# Design review: a minibinder against a DMP19 domain protein

The target is a DNA mimic protein DMP19 C-terminal domain-containing protein from Sphingomonas, possibly a single domain of it.

Target sequence: MIGSIQVAKADMVAQEPWQLCLQVGYAIERLKERGCEAELSLDALHFANLWEYLGEITNGGHAQYHENEEDCTRHLEGMSELLLRIGLPGHADLLNKFGRVVVENEDHILDLWASGDHMAAKELFYNLDDHFAELERREGKLQDHLRNWLAQQPWIVTEEDQR

Starting design, 75 residues: MVREELQALLDELFPHFPHRGSSDFFFFRYNGIRLFIVYDDDGRIVRVYYLNRDDDRISELTDDELEEIIERLRR

All structures and binding effects described here are computed predictions, not measurements.

The binder lays three strands against a mostly helical surface. Its F25, F36, V38 and Y49 gather around target W18, while its F27 rests on target W51 and G55. The binder loop from R53 to I58 runs along target L22, Q23, Y26 and R30. Each variant is compared with the working design, the best so far, which is initially this one.

## The first strand and the loop along target Y26

F27K+R57N is predicted to be unfavorable for binding. Binder position 27 trades packing on target W51 and G55 and a backbone hydrogen bond to N59 for a salt bridge with E52. Binder position 57 loses its salt bridge with target D11. Either loss could be responsible.

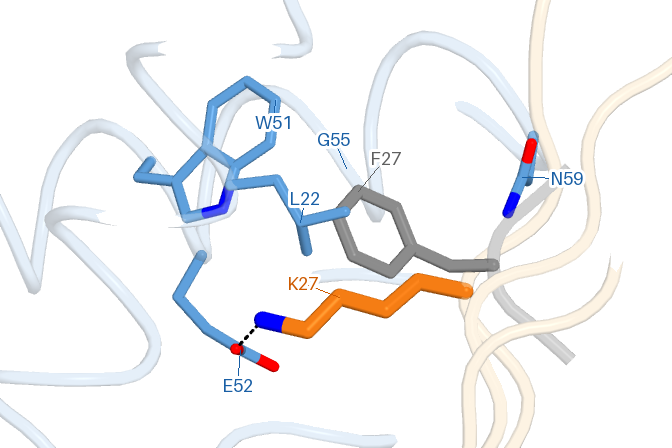
F27K beside target W51, E52, G55 and N59, with the old side chain gray, the new one orange and target residues blue. The close-ups each come from a single predicted structure, whose polar contacts are dashed; the text counts only contacts that most of the models share.

With F17M+R53H, the design is expected to bind about as before. Binder H53 gains hydrogen bonds to target E29 and E33, but M17 only grazes the surface, whereas F17 rests on target G60. The effects may cancel or both be small, and neither change is kept.

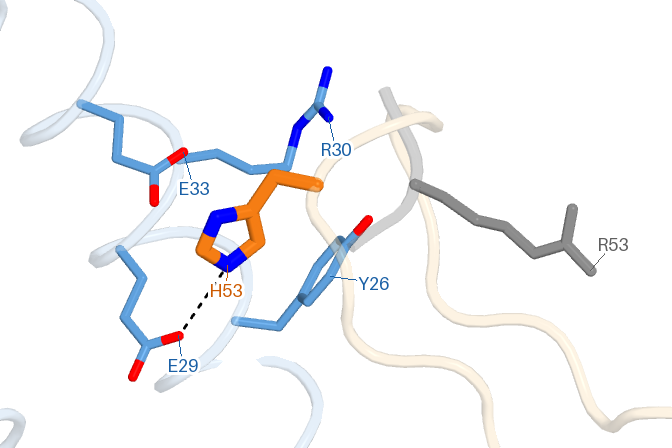
R53H with target Y26, E29, R30 and E33.

The change modeled next is I58V, and it appears to enhance binding. Valine keeps the contacts with target L22 and Y26 and the backbone hydrogen bond to Q23, and now also nestles against Q23. Elsewhere, binder F36 reaches target W51. A side chain one carbon smaller may let the loop seat more closely. I58V enters the working design.

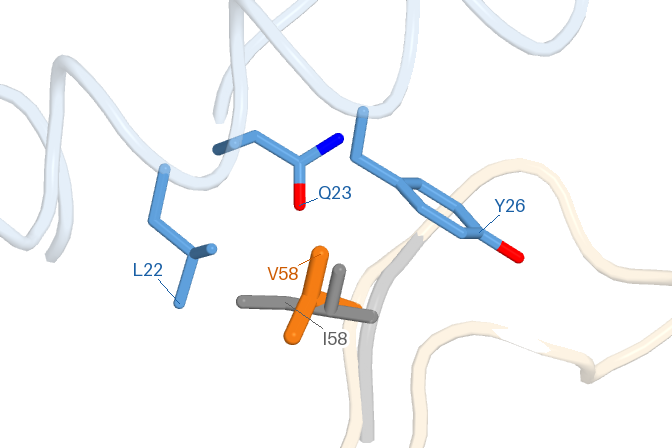
I58V with target L22, Q23 and Y26.

## The first strand and the loop leading into it

F27L has essentially no predicted effect. Leucine lies against target E52 and G55, giving up W51 and the backbone hydrogen bond to N59. Binder H16 gains contacts with target H118 and K122, perhaps compensating. The working design keeps F27.

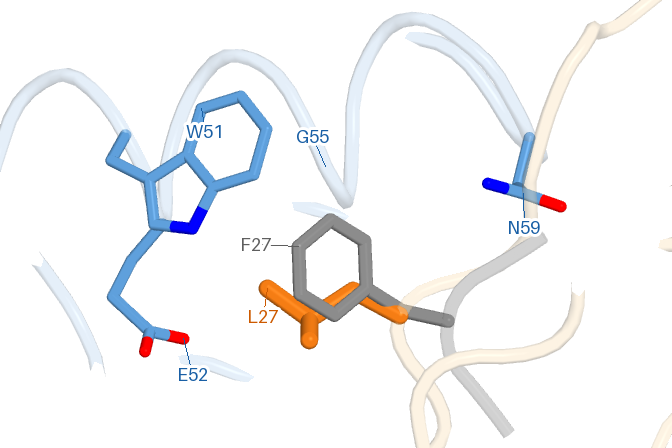
F27L with target W51, E52, G55 and N59.

R20D+S22D makes little difference to computed binding and is set aside. The binder loses the salt bridge from R20 to target D130, and its new D22 only brushes target K141. That bridge seems dispensable.

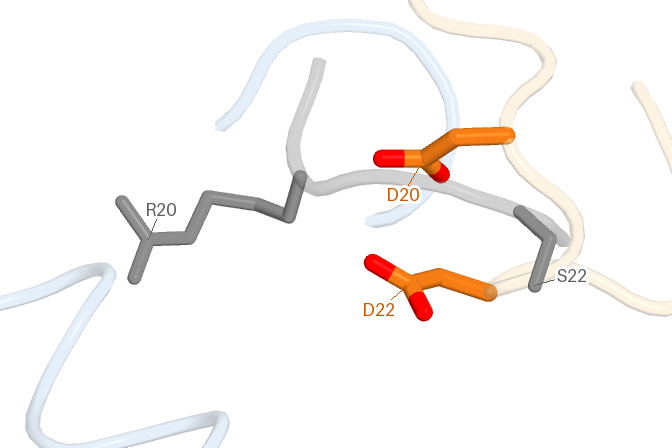
R20D+S22D, with the old binder laid onto the new pose and no target residue close enough to draw.

Modeled alone, H16Y appears to leave binding unaffected. Histidine only skims target K122 and tyrosine finds no lasting contact, so little is lost or gained. The change is not adopted.

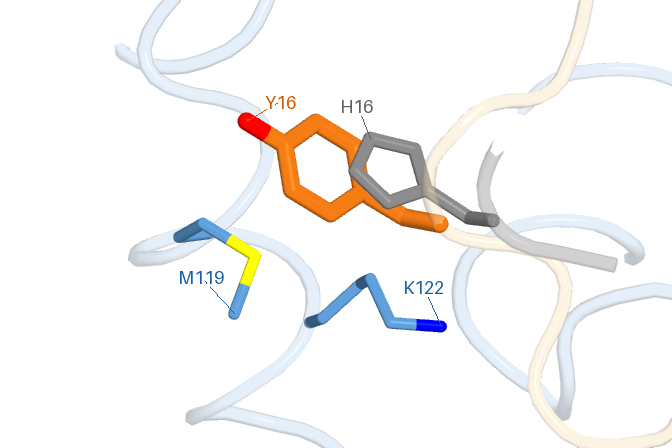
H16Y with target M119 and K122.

For F25I, the prediction is roughly neutral. Isoleucine holds target W18 but lets go of W51 and T58. Binder S23 moves against target T58, which may offset the loss. F25 stays.

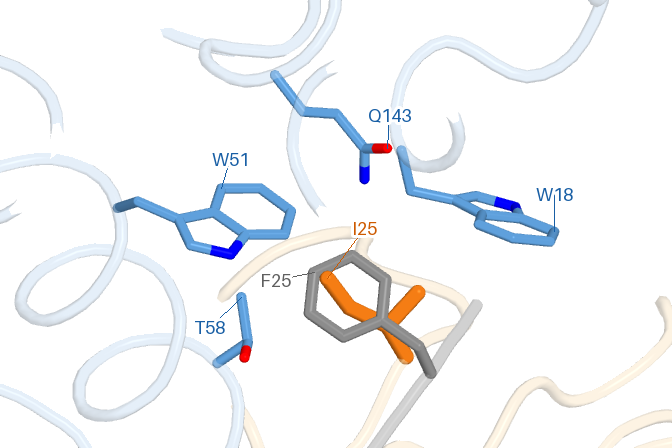
F25I with target W18, W51, T58 and Q143.

H16Y+F27L makes the design bind better, according to the prediction. Binder Y16 now rests on target H118 and forms a backbone hydrogen bond to K122. Binder L27 touches target W51 as well as E52 and G55, and binder F17 shifts onto target A63, Q64 and E67. Neither change helps alone, which suggests that together they let loop and strand settle into a better fit. Both join I58V in the working design.

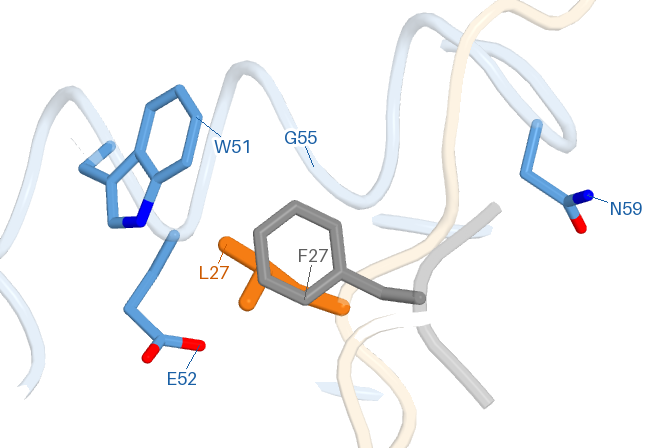
F27L, from H16Y+F27L, with target W51, E52, G55 and N59.

## The patch around target W18 and W51

F25I+I69M is computed to be unfavorable. In the working design, F25 now spans target W18, W51, L54, G55 and T58, of which isoleucine retains only T58. Binder position 69 makes no stable target contact with either side chain. The ring may matter more now that it is more fully surrounded, although an effect of M69 on the binder's own helix cannot be excluded.

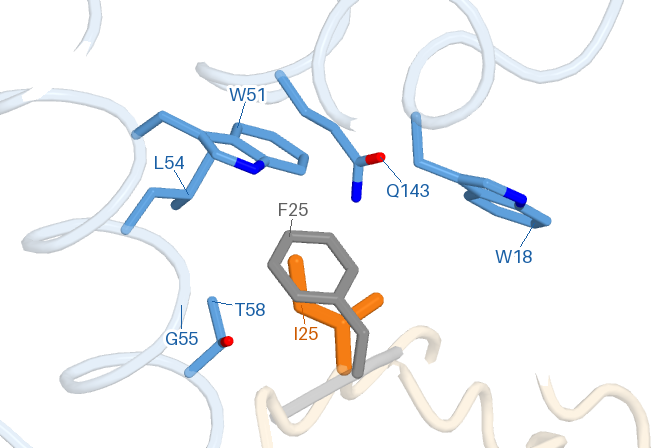
F25I with target W18, W51, L54, G55 and T58.

With F36A, the design is expected to bind worse. Phenylalanine bridges target W18, L22 and W51, whereas alanine reaches only L22. Its methyl group probably leaves this hydrophobic patch underfilled.

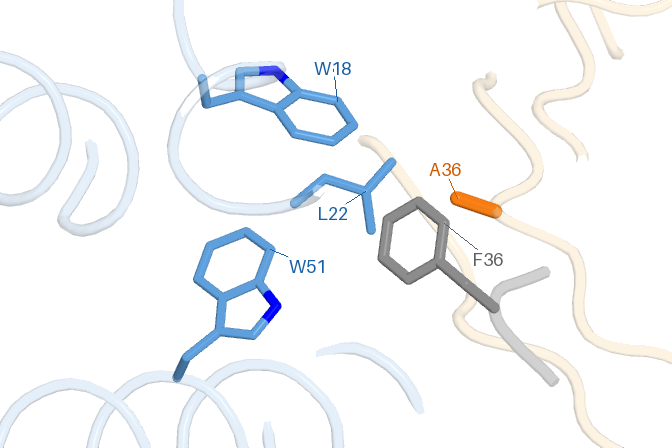
F36A with target W18, L22 and W51.

When F36H is modeled, it appears to impair binding severely. Histidine keeps target W18 and L22 but misses W51, and binder F25 also comes off target W18. Since histidine fares worse than alanine, size alone is an unlikely explanation. Burying a polar ring among nonpolar neighbors may carry an added cost. F36 stays.

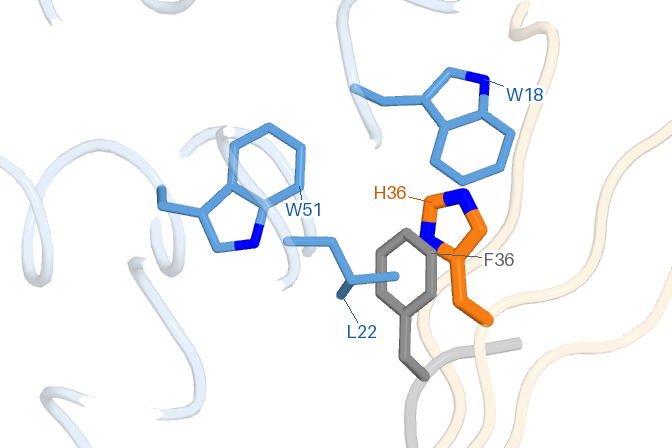
F36H with target W18, L22 and W51.

## The acidic patch at target E52 and the binder's loops

R29K+D55G is unfavorable in the prediction. Lysine preserves the salt bridges that R29 now makes with target E52 and E69. Binder G55 keeps a backbone hydrogen bond to target Y26 but loses the one to R30. Glycine may loosen the loop, though its effect is not isolated here.

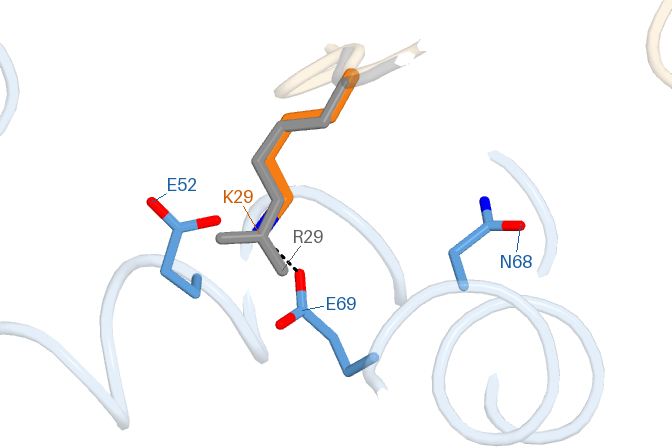
R29K with target E52, N68 and E69.

The reversion V58I makes predicted binding far worse. Isoleucine keeps the backbone hydrogen bond to target Q23 but no longer fits against that residue, and binder F17 loses target A63, E67 and W113. The extra carbon may shift how the whole binder sits, consistent with the earlier gain from valine.

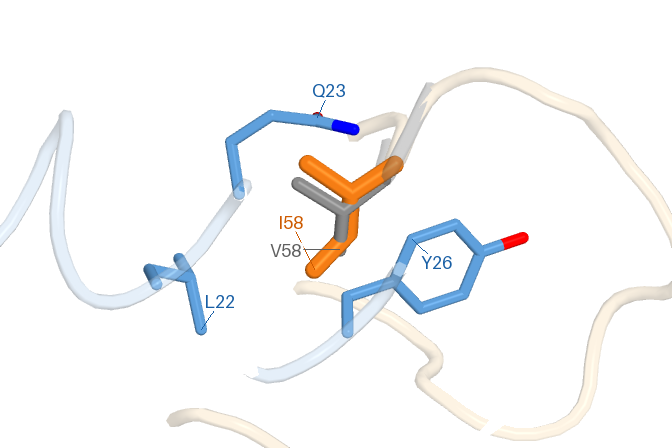
V58I with target L22, Q23 and Y26.

Modeled together, P18N+R29K appear to impair binding. Binder K29 pairs with target E52, E56 and E69, and binder position 18 has only a glancing contact before and after, so the local contacts do not explain the result. Binder F25 loses target L54 and G55, possibly because proline helps shape the loop leading to it.

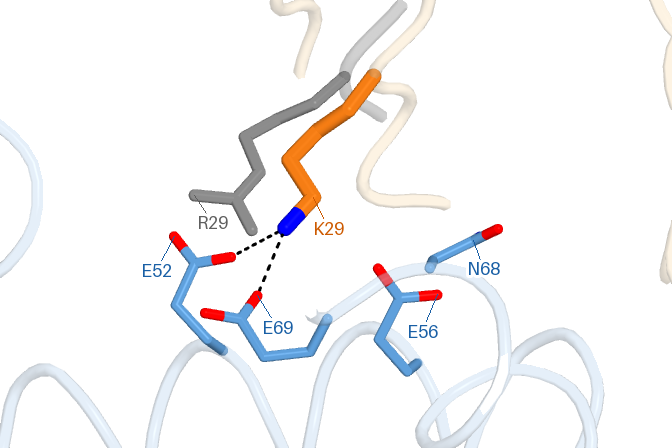
R29K, from P18N+R29K, with target E52, E56, N68 and E69.

R29Q is predicted to be unfavorable. The salt bridges with target E52 and E69 become hydrogen bonds from a neutral amide, and binder L27 slips off target W51. This acidic patch seems to prefer a positively charged partner.

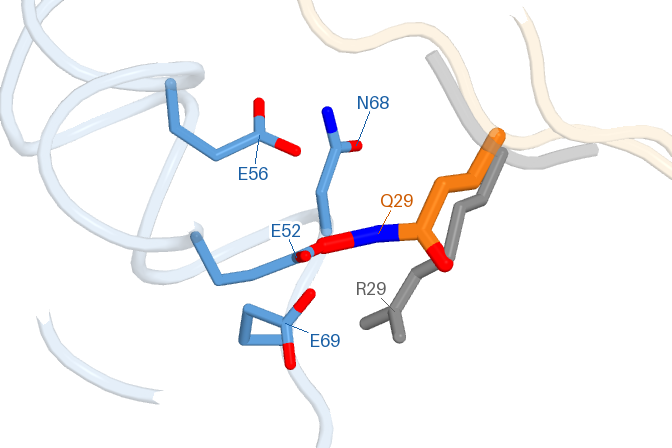
R29Q with target E52, E56, N68 and E69.

With R29K+R47Q, the design is expected to bind much as before. Lysine maintains the salt bridges with target E52 and E69, while binder Q47 largely withdraws from target W18. Lysine thus looks tolerable, which points toward D55G and P18N as the causes of the earlier setbacks without proving it. The working design is unchanged.

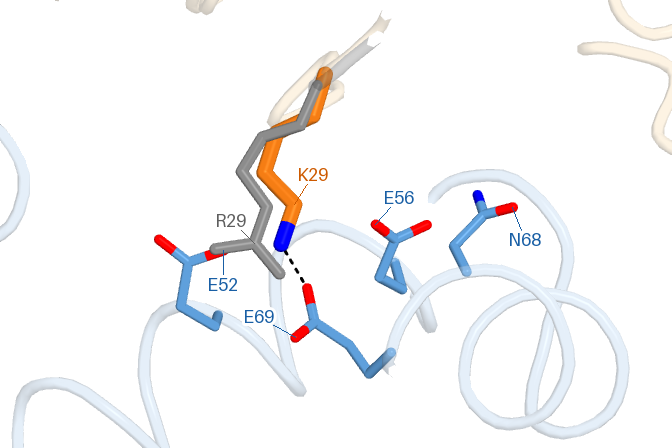
R29K, from R29K+R47Q, with target E52, E56, N68 and E69.

## The whole interface

The best design overall carries H16Y+F27L+I58V. It is predicted to bind far better than the starting design, and its interface is modeled with confidence.

Final sequence: MVREELQALLDELFPYFPHRGSSDFFLFRYNGIRLFIVYDDDGRIVRVYYLNRDDDRVSELTDDELEEIIERLRR

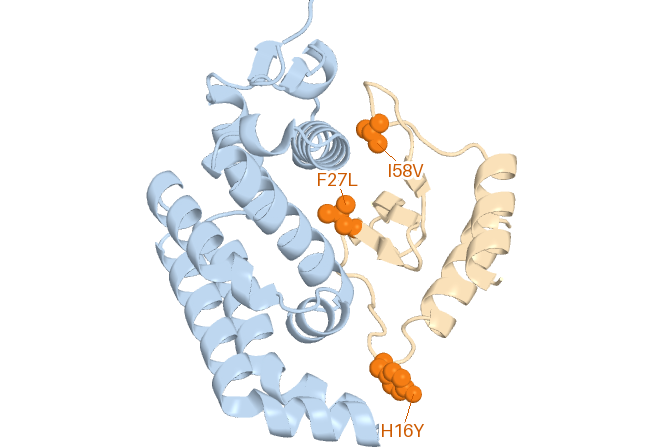
The final complex, with the target pale blue, the binder pale orange and the side chains of H16Y+F27L+I58V as orange spheres.

The predictions favor a hydrophobic strand face over target W18, L22 and W51, with phenylalanine at binder position 36. Phenylalanine is also the safer choice at binder position 25, although isoleucine is tolerated in an earlier design. They favor valine at binder position 58 against target L22, Q23 and Y26, and a positive side chain at binder position 29 facing target E52 and E69. Binder Y16 and L27 are favored as a pair.

They argue against a very small or polar side chain at binder position 36, isoleucine at 58 and loss of charge at 29. F27K+R57N and the variants replacing binder P18 or D55 also lower predicted binding, though those changes are only seen in combination.